# Side-chain replacements in a nanobody against Histophilus somni CyaY

Target, the iron-sulfur cluster assembly protein CyaY: MNIAEYHQNIEQVWLQIEEQLEEQGCDVDCDTQGSVFTITFADRSQIVVNKQEPLLELWLASKAGGFHFAFKNNQWIAQDGKLFWQCLEQACLAHGEQVSFS

Starting nanobody: QVQLQESGGGLVQAGGSLRLSCATSTHLSNINAMAWFRQAPGKEREFVAVLVLVVDAADYANSVKNRFTISRDNAKNTVYLQMNSLKPEDTAVYYCAARRKPGFSPFEGDYDNWGQGTQVTVSS

The site lay mainly on the target's strands, with helical Pro54 and Leu55 at one edge. In the binder's CDR2, Val55 packed against target Gln46, Val48, Ala61 and Ser62, and Asp59 hydrogen-bonded to target His68. In CDR3, Pro102, Phe104, Pro106 and Phe107 covered target residues including Val36, Trp59, Pro54 and Leu55. Numbering is sequential along each chain and follows no antibody scheme.

All structures and binding effects described here were computed, and none is an experimental finding.

## Step 1: N30D/M34I

All told, the N30D/M34I variant was predicted to bind about as well as the starting design, which was retained. Neither CDR1 position touched the target steadily before or after, although binder Phe107 lost its packing against target Gln52.

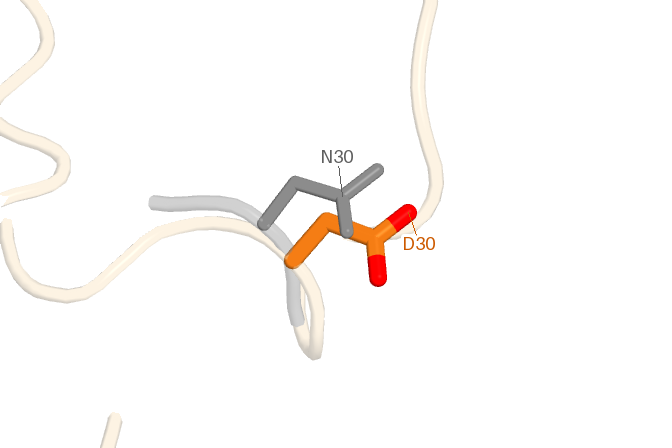
N30D, with no target residue near enough to draw; close-ups show old side chains in gray, new ones in orange and target residues in blue. Here and below, any dashes link polar atoms that lie close in one sampled model; the text follows the consensus of the predictions, so the two can differ.

## Step 2: V54E/V55I/F104S/S105T

When V54E/V55I/F104S/S105T was introduced, predicted affinity fell sharply, and no reliable pose emerged. Binder Phe104 had packed against target Asn50, Trp59 and Ala61, a surface serine is too small to cover. That loss could not be separated from the other replacements, including the enlargement of closely packed Val55.

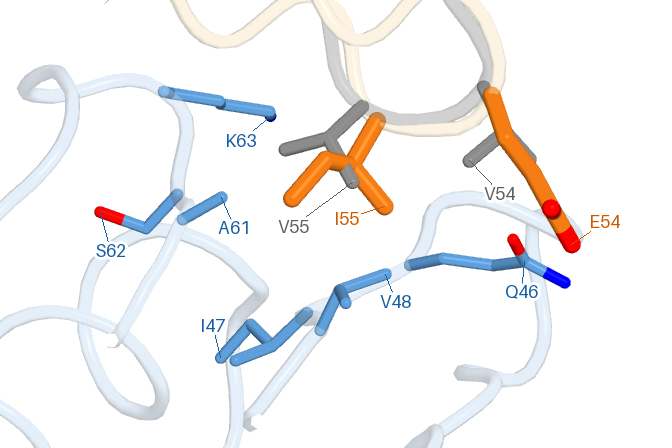
V55I and V54E, laid onto the earlier pose, near target Gln46, Val48 and Ala61.

## Step 3: A57I/F104I

The A57I/F104I variant was predicted to bind far less strongly than the best design so far and could not be placed with confidence. Isoleucine may have crowded target Ala61 and Gly65, where binder Ala57 had rested, or substituted poorly for the flat ring of Phe104.

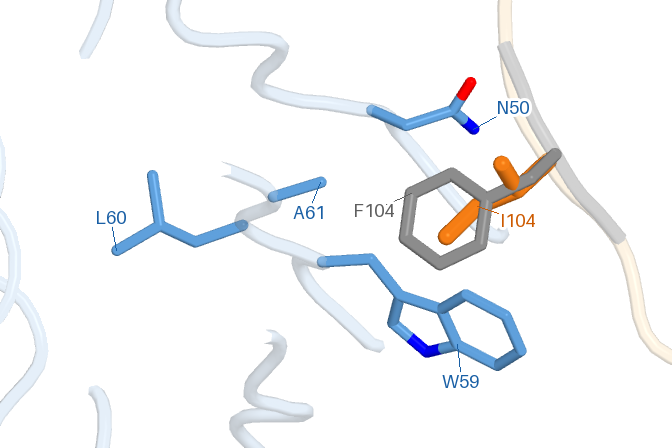
F104I beside target Asn50, Trp59, Leu60 and Ala61.

## Step 4: F107Y

Following F107Y, the complex showed severely impaired binding in the model, with no dependable pose. Binder Phe107 had packed against target Gln52, Pro54 and Leu55. Tyrosine adds only a hydroxyl, which suggested that this largely nonpolar patch had no room or no partner for a polar tip.

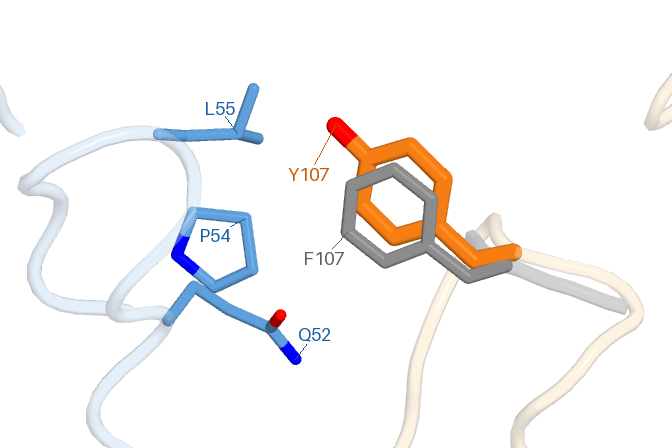
F107Y beside target Gln52, Pro54 and Leu55.

## Step 5: S105L

With S105L applied, predicted binding went down steeply, and the pose became uncertain. Binder Ser105 had only grazed target Gln52 and Trp59, so lost contacts explained little. The larger leucine may have disturbed the loop between Phe104 and Pro106.

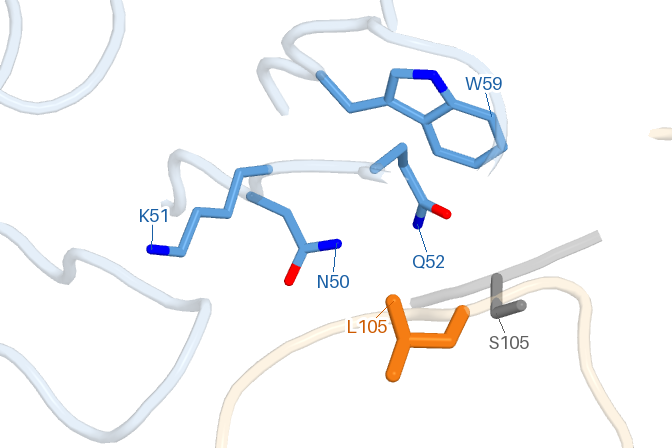
S105L near target Asn50, Lys51, Gln52 and Trp59.

## Step 6: M34I/V54T

Under M34I/V54T, predicted affinity moved upward, and the variant became the best design so far. Binder Ile34 stayed off the target, while Thr54 brushed target Gln46 and Val48 as valine had. Binder Phe104 gained packing against target Leu60, and Phe107 lost it against Gln52.

Threonine keeps valine's shape but is more polar, which may suit a partly exposed position. Step 1 hinted that M34I did little, but neither replacement was tested alone.

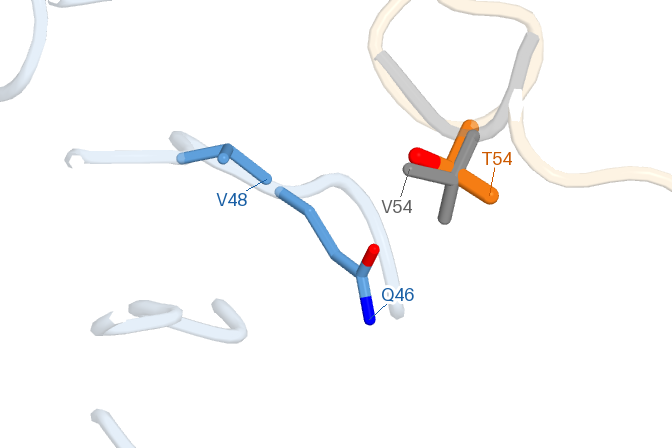
V54T beside target Gln46 and Val48.

## Step 7: I34M/V52A/T54I/R99L

Overall, the I34M/V52A/T54I/R99L variant was predicted to bind much more weakly, and it lacked a credible pose. Binder Val52 had lightly touched target Ala61, Thr54 was similarly peripheral, and Ile34 and Arg99 had no steady target contact. These sparse contacts did not explain the decline.

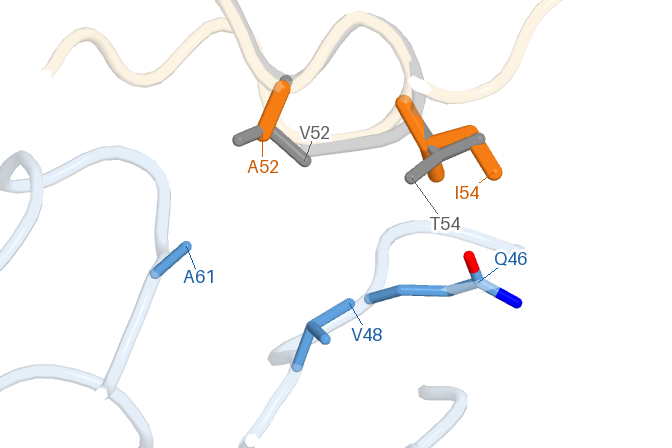
T54I and V52A near target Gln46, Val48 and Ala61.

## Step 8: F107L

When F107L was put into the binder, computed affinity fell a long way. Phenylalanine had covered target Pro54 and Leu55, whereas the smaller leucine packed only against Pro54. New packing between binder Val52 and target Ala61 apparently did not compensate.

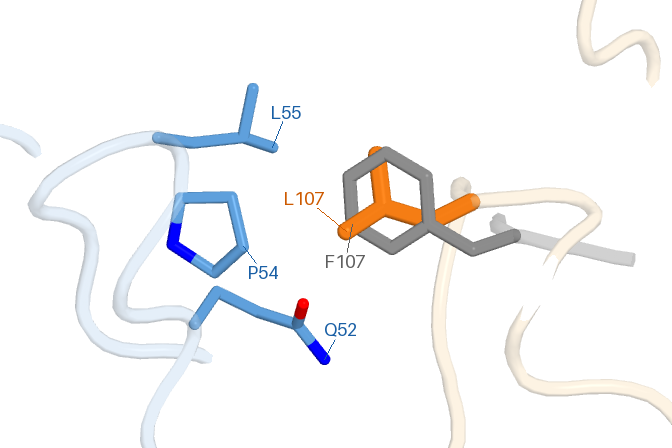
F107L beside target Gln52, Pro54 and Leu55.

## Step 9: A57G

The A57G variant was predicted to bind more strongly than the best design so far and was carried forward. Binder Ala57 had packed against target Ala61 and Gly65, while glycine merely skimmed Ser62 and Lys63. However, binder Val55 gained packing against target Ile47, and Phe104 against Val48. Removing the methyl group and freeing the backbone may have let both loops settle onto the strands.

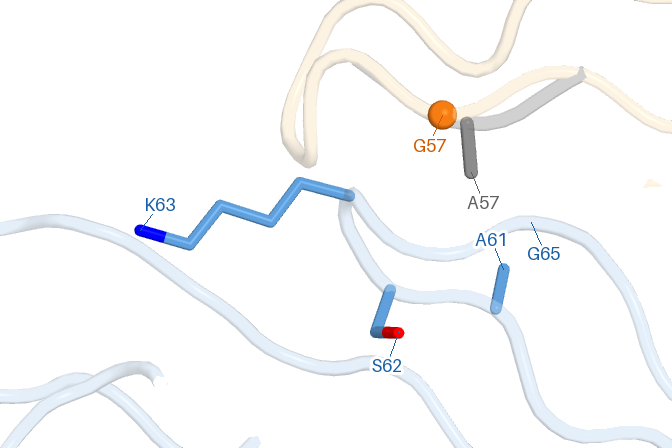
A57G near target Ala61, Ser62, Lys63 and Gly65.

## Step 10: T54S/G57Y/D59T/F104I

Following T54S/G57Y/D59T/F104I, modelled binding was greatly impaired, and no pose was trustworthy. The variant put a large ring where glycine had just helped, replaced the aspartate that hydrogen-bonded to target His68, and removed the broadly packed ring of binder Phe104. Any of these could have contributed.

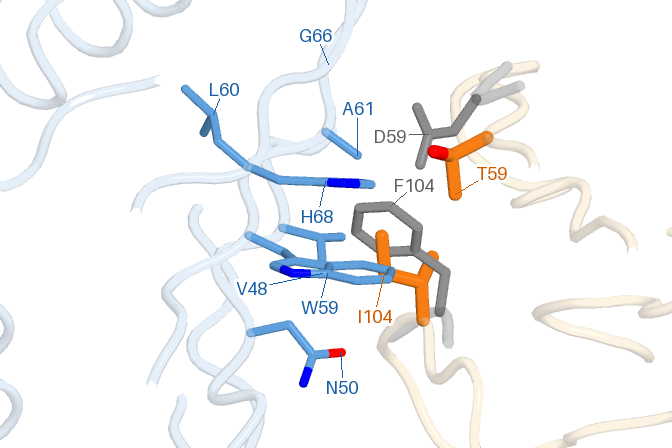
F104I and D59T near target Val48, Trp59, Ala61, Gly66 and His68.

## Step 11: P102E/G103A/F104W/F107M

Once P102E/G103A/F104W/F107M was applied, predicted binding dropped far, leaving no convincing pose. Binder Pro102 had packed against target Val36, a poor partner for charged glutamate. Replacing proline and glycine could also have reshaped CDR3, so the result did not show whether tryptophan alone would fit at 104.

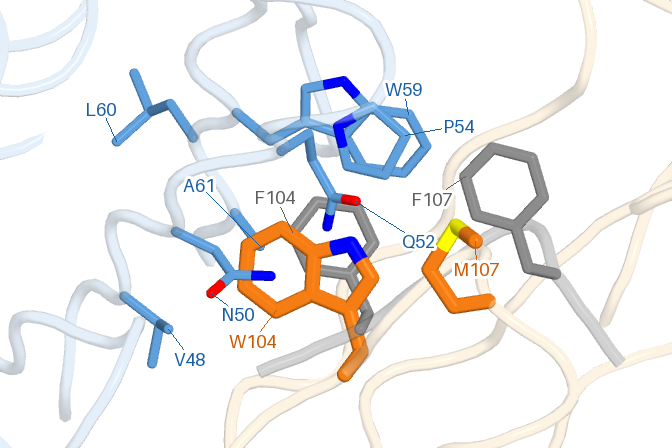
F104W and F107M near target Val48, Asn50, Pro54 and Trp59.

## Step 12: F107L

Under F107L, now on the design carrying Gly57, predicted affinity moved downward, though less steeply than in step 8. Binder Phe107 had packed against target Gln52, Pro54 and Leu55, while leucine only grazed the first two. Reduced coverage again offered a likely explanation.

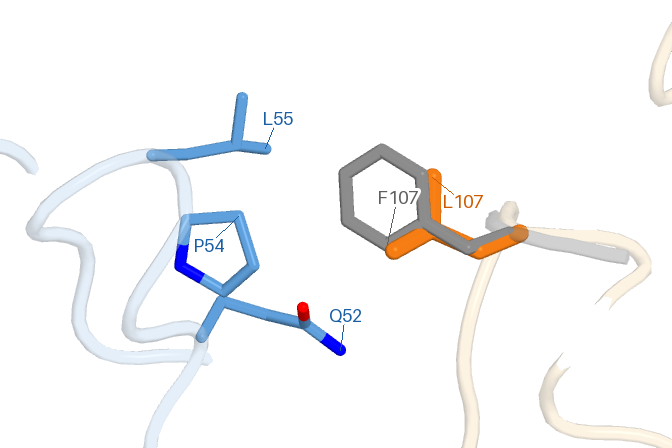
F107L near target Gln52, Pro54 and Leu55.

## Step 13: N30D

On balance, the N30D variant was predicted to bind much as the best design so far did, and it was not kept. Neither asparagine nor aspartate made steady target contact, so the added charge had no evident partner.

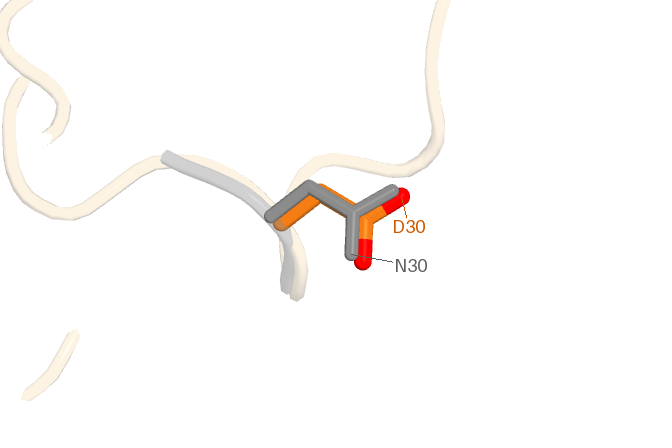
N30D, with no target residue close enough to be drawn.

## Step 14: V52M/F107L

When V52M/F107L was introduced, predicted affinity roughly held, and the best design so far stood. Binder Val52 had barely reached target Val48 and Ala61, whereas the longer, flexible methionine packed against Ala61 and Gly65. Leu107 packed only against target Pro54.

Binder Val55 gained a backbone hydrogen bond with target Lys63, and Ser105 a hydrogen bond to Gln52. Binder Ala58 lost its backbone bond with target Gly66, while Val55 and Phe104 lost packing against Ile47 and Asn50, respectively. Comparison with step 12 indicated that V52M offset the cost of F107L.

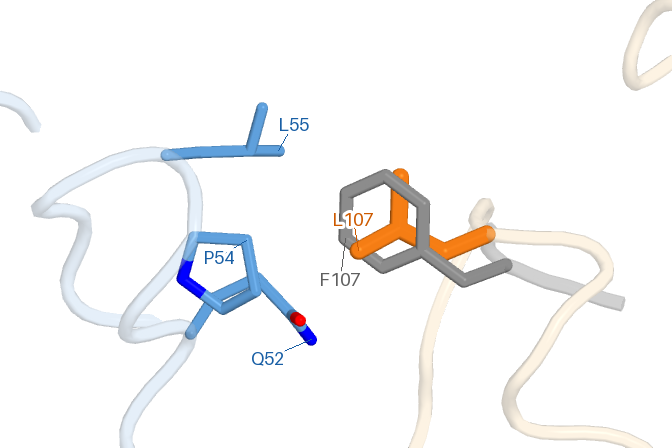
F107L shown with target Gln52, Pro54 and Leu55.

## Step 15: T54Y/G103N/F104P/S105T

The T54Y/G103N/F104P/S105T variant was predicted to bind far less strongly than the best design so far, with no well-defined pose. The backbone of binder Phe104 had hydrogen-bonded to target Asn50 and Gln52. Proline lacks both an amide hydrogen and an aromatic ring, making it a plausible, though unisolated, cause.

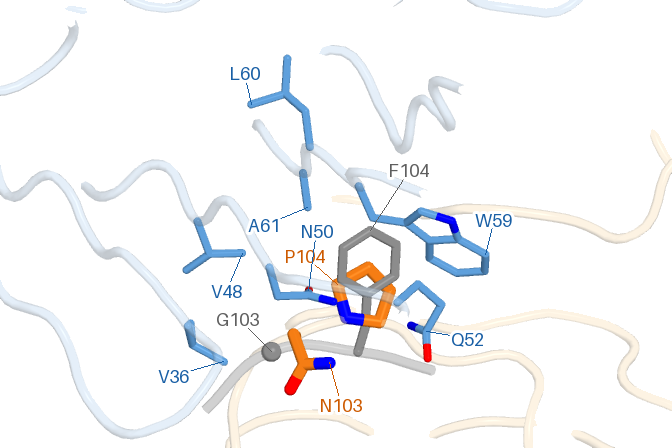
F104P and G103N, laid onto the earlier pose, near target Val36, Asn50, Gln52 and Trp59.

## Step 16: N30D/V52M/R99S/F107L

Following N30D/V52M/R99S/F107L, the complex showed improved binding in the model, and this variant became the best design so far. Binder Met52 again packed against target Ala61 and Gly65, Leu107 rested on Pro54, and Val55 gained the backbone bond with Lys63. Binder Phe104 lost packing against target Asn50, Trp59 and Leu60.

Only N30D and R99S distinguished this variant from step 14, and neither position touched the target steadily. Because N30D alone had changed little, an indirect effect of R99S, alone or with Asp30, seemed likely, but the contacts revealed no mechanism.

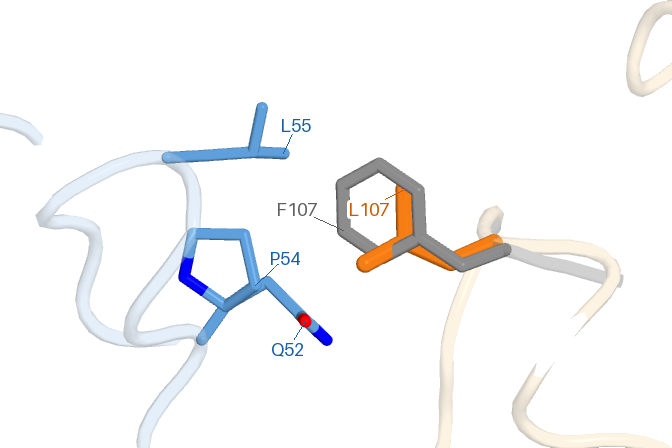
F107L next to target Gln52, Pro54 and Leu55.

## Step 17: L107R

With L107R applied, predicted binding went down sharply. Leucine had packed against target Pro54, while arginine only skimmed Gln52 and Pro54. Binder Phe104 gained packing against target Trp59 and Gly66 but lost Val48 and its backbone bonds to Asn50 and Gln52. A long, charged side chain at this nonpolar patch may have displaced the loop.

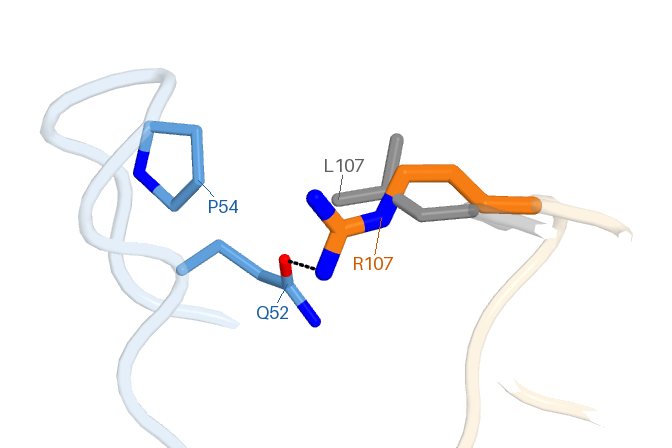
L107R beside target Gln52 and Pro54.

## Step 18: M52T/T54K/D59E/F104T

Under M52T/T54K/D59E/F104T, computed affinity moved far downward. Binder Lys54 packed against target Gln46, and Glu59 kept the His68 hydrogen bond while adding one to the backbone of Phe67. However, binder Thr52 lost methionine's packing against target Ala61 and Gly65. Thr104 kept the backbone bonds and packed against Trp59, but no longer against Val48 or Ala61. The new contacts apparently could not replace this nonpolar coverage, although no replacement was isolated.

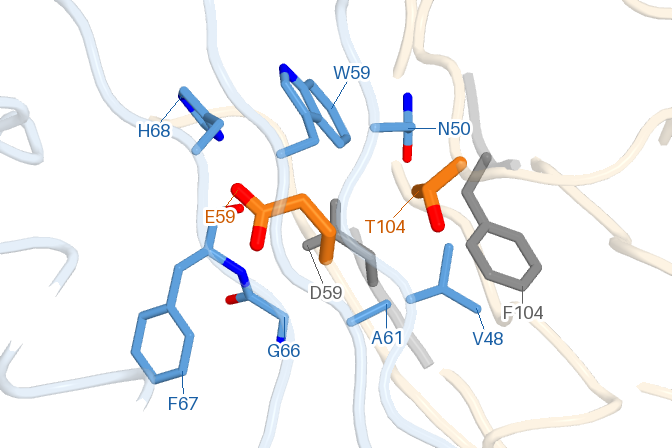
F104T and D59E near target Val48, Asn50, Trp59, Phe67 and His68.

## Step 19: V55Q/P102H/F104N/S105Y

All told, the V55Q/P102H/F104N/S105Y variant was predicted to bind far more weakly, and its placement was unresolved. Polar side chains replaced binder Val55, Pro102 and Phe104, which had covered target residues including Val36, Ile47, Val48 and Ala61. Bulk at 105 may also have contributed, as in step 5.

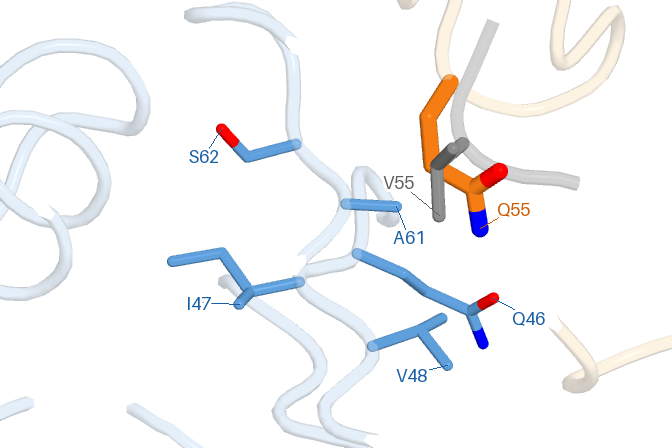
V55Q near target Gln46, Ile47, Val48, Ala61 and Ser62.

## The resulting design and what CyaY favored

The best design overall came from step 16 and carried N30D/M34I/V52M/V54T/A57G/R99S/F107L. It was predicted to bind far more strongly than the starting nanobody, with a confidently modelled interface.

Final sequence: QVQLQESGGGLVQAGGSLRLSCATSTHLSDINAIAWFRQAPGKEREFVAVLMLTVDGADYANSVKNRFTISRDNAKNTVYLQMNSLKPEDTAVYYCAASRKPGFSPLEGDYDNWGQGTQVTVSS

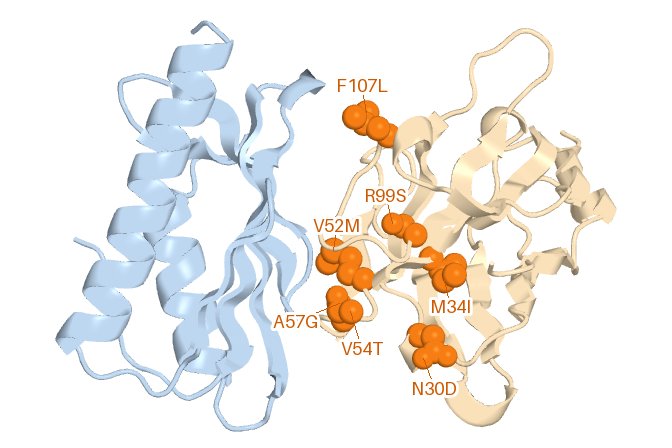
The final complex, with the target in pale blue, the binder in pale orange and side chains that differ from the start as orange spheres.

The predictions favored nonpolar coverage of the target's strands, supported by hydrogen bonds. In CDR2, binder Met52 reached target Ala61 and Gly65, Val55 covered Gln46 to Val48 and bonded through its backbone to Lys63, and Asp59 paired with His68. Glycine was preferred to alanine at binder position 57, and small, polar threonine appeared to suit 54.

In CDR3, binder Pro102 and Pro106 packed against target Val36 and Trp59, respectively. Phe104 covered target Val48 and Ala61 while its backbone bonded to Asn50 and Gln52. Every variant that replaced it fared much worse, though always with other replacements present. Position 107 favored a nonpolar side chain against target Pro54: phenylalanine, or leucine when Met52 accompanied it. The predictions argued against tyrosine or arginine at 107, bulk at 105, and giving up the nonpolar packing over target Val48 and Ala61.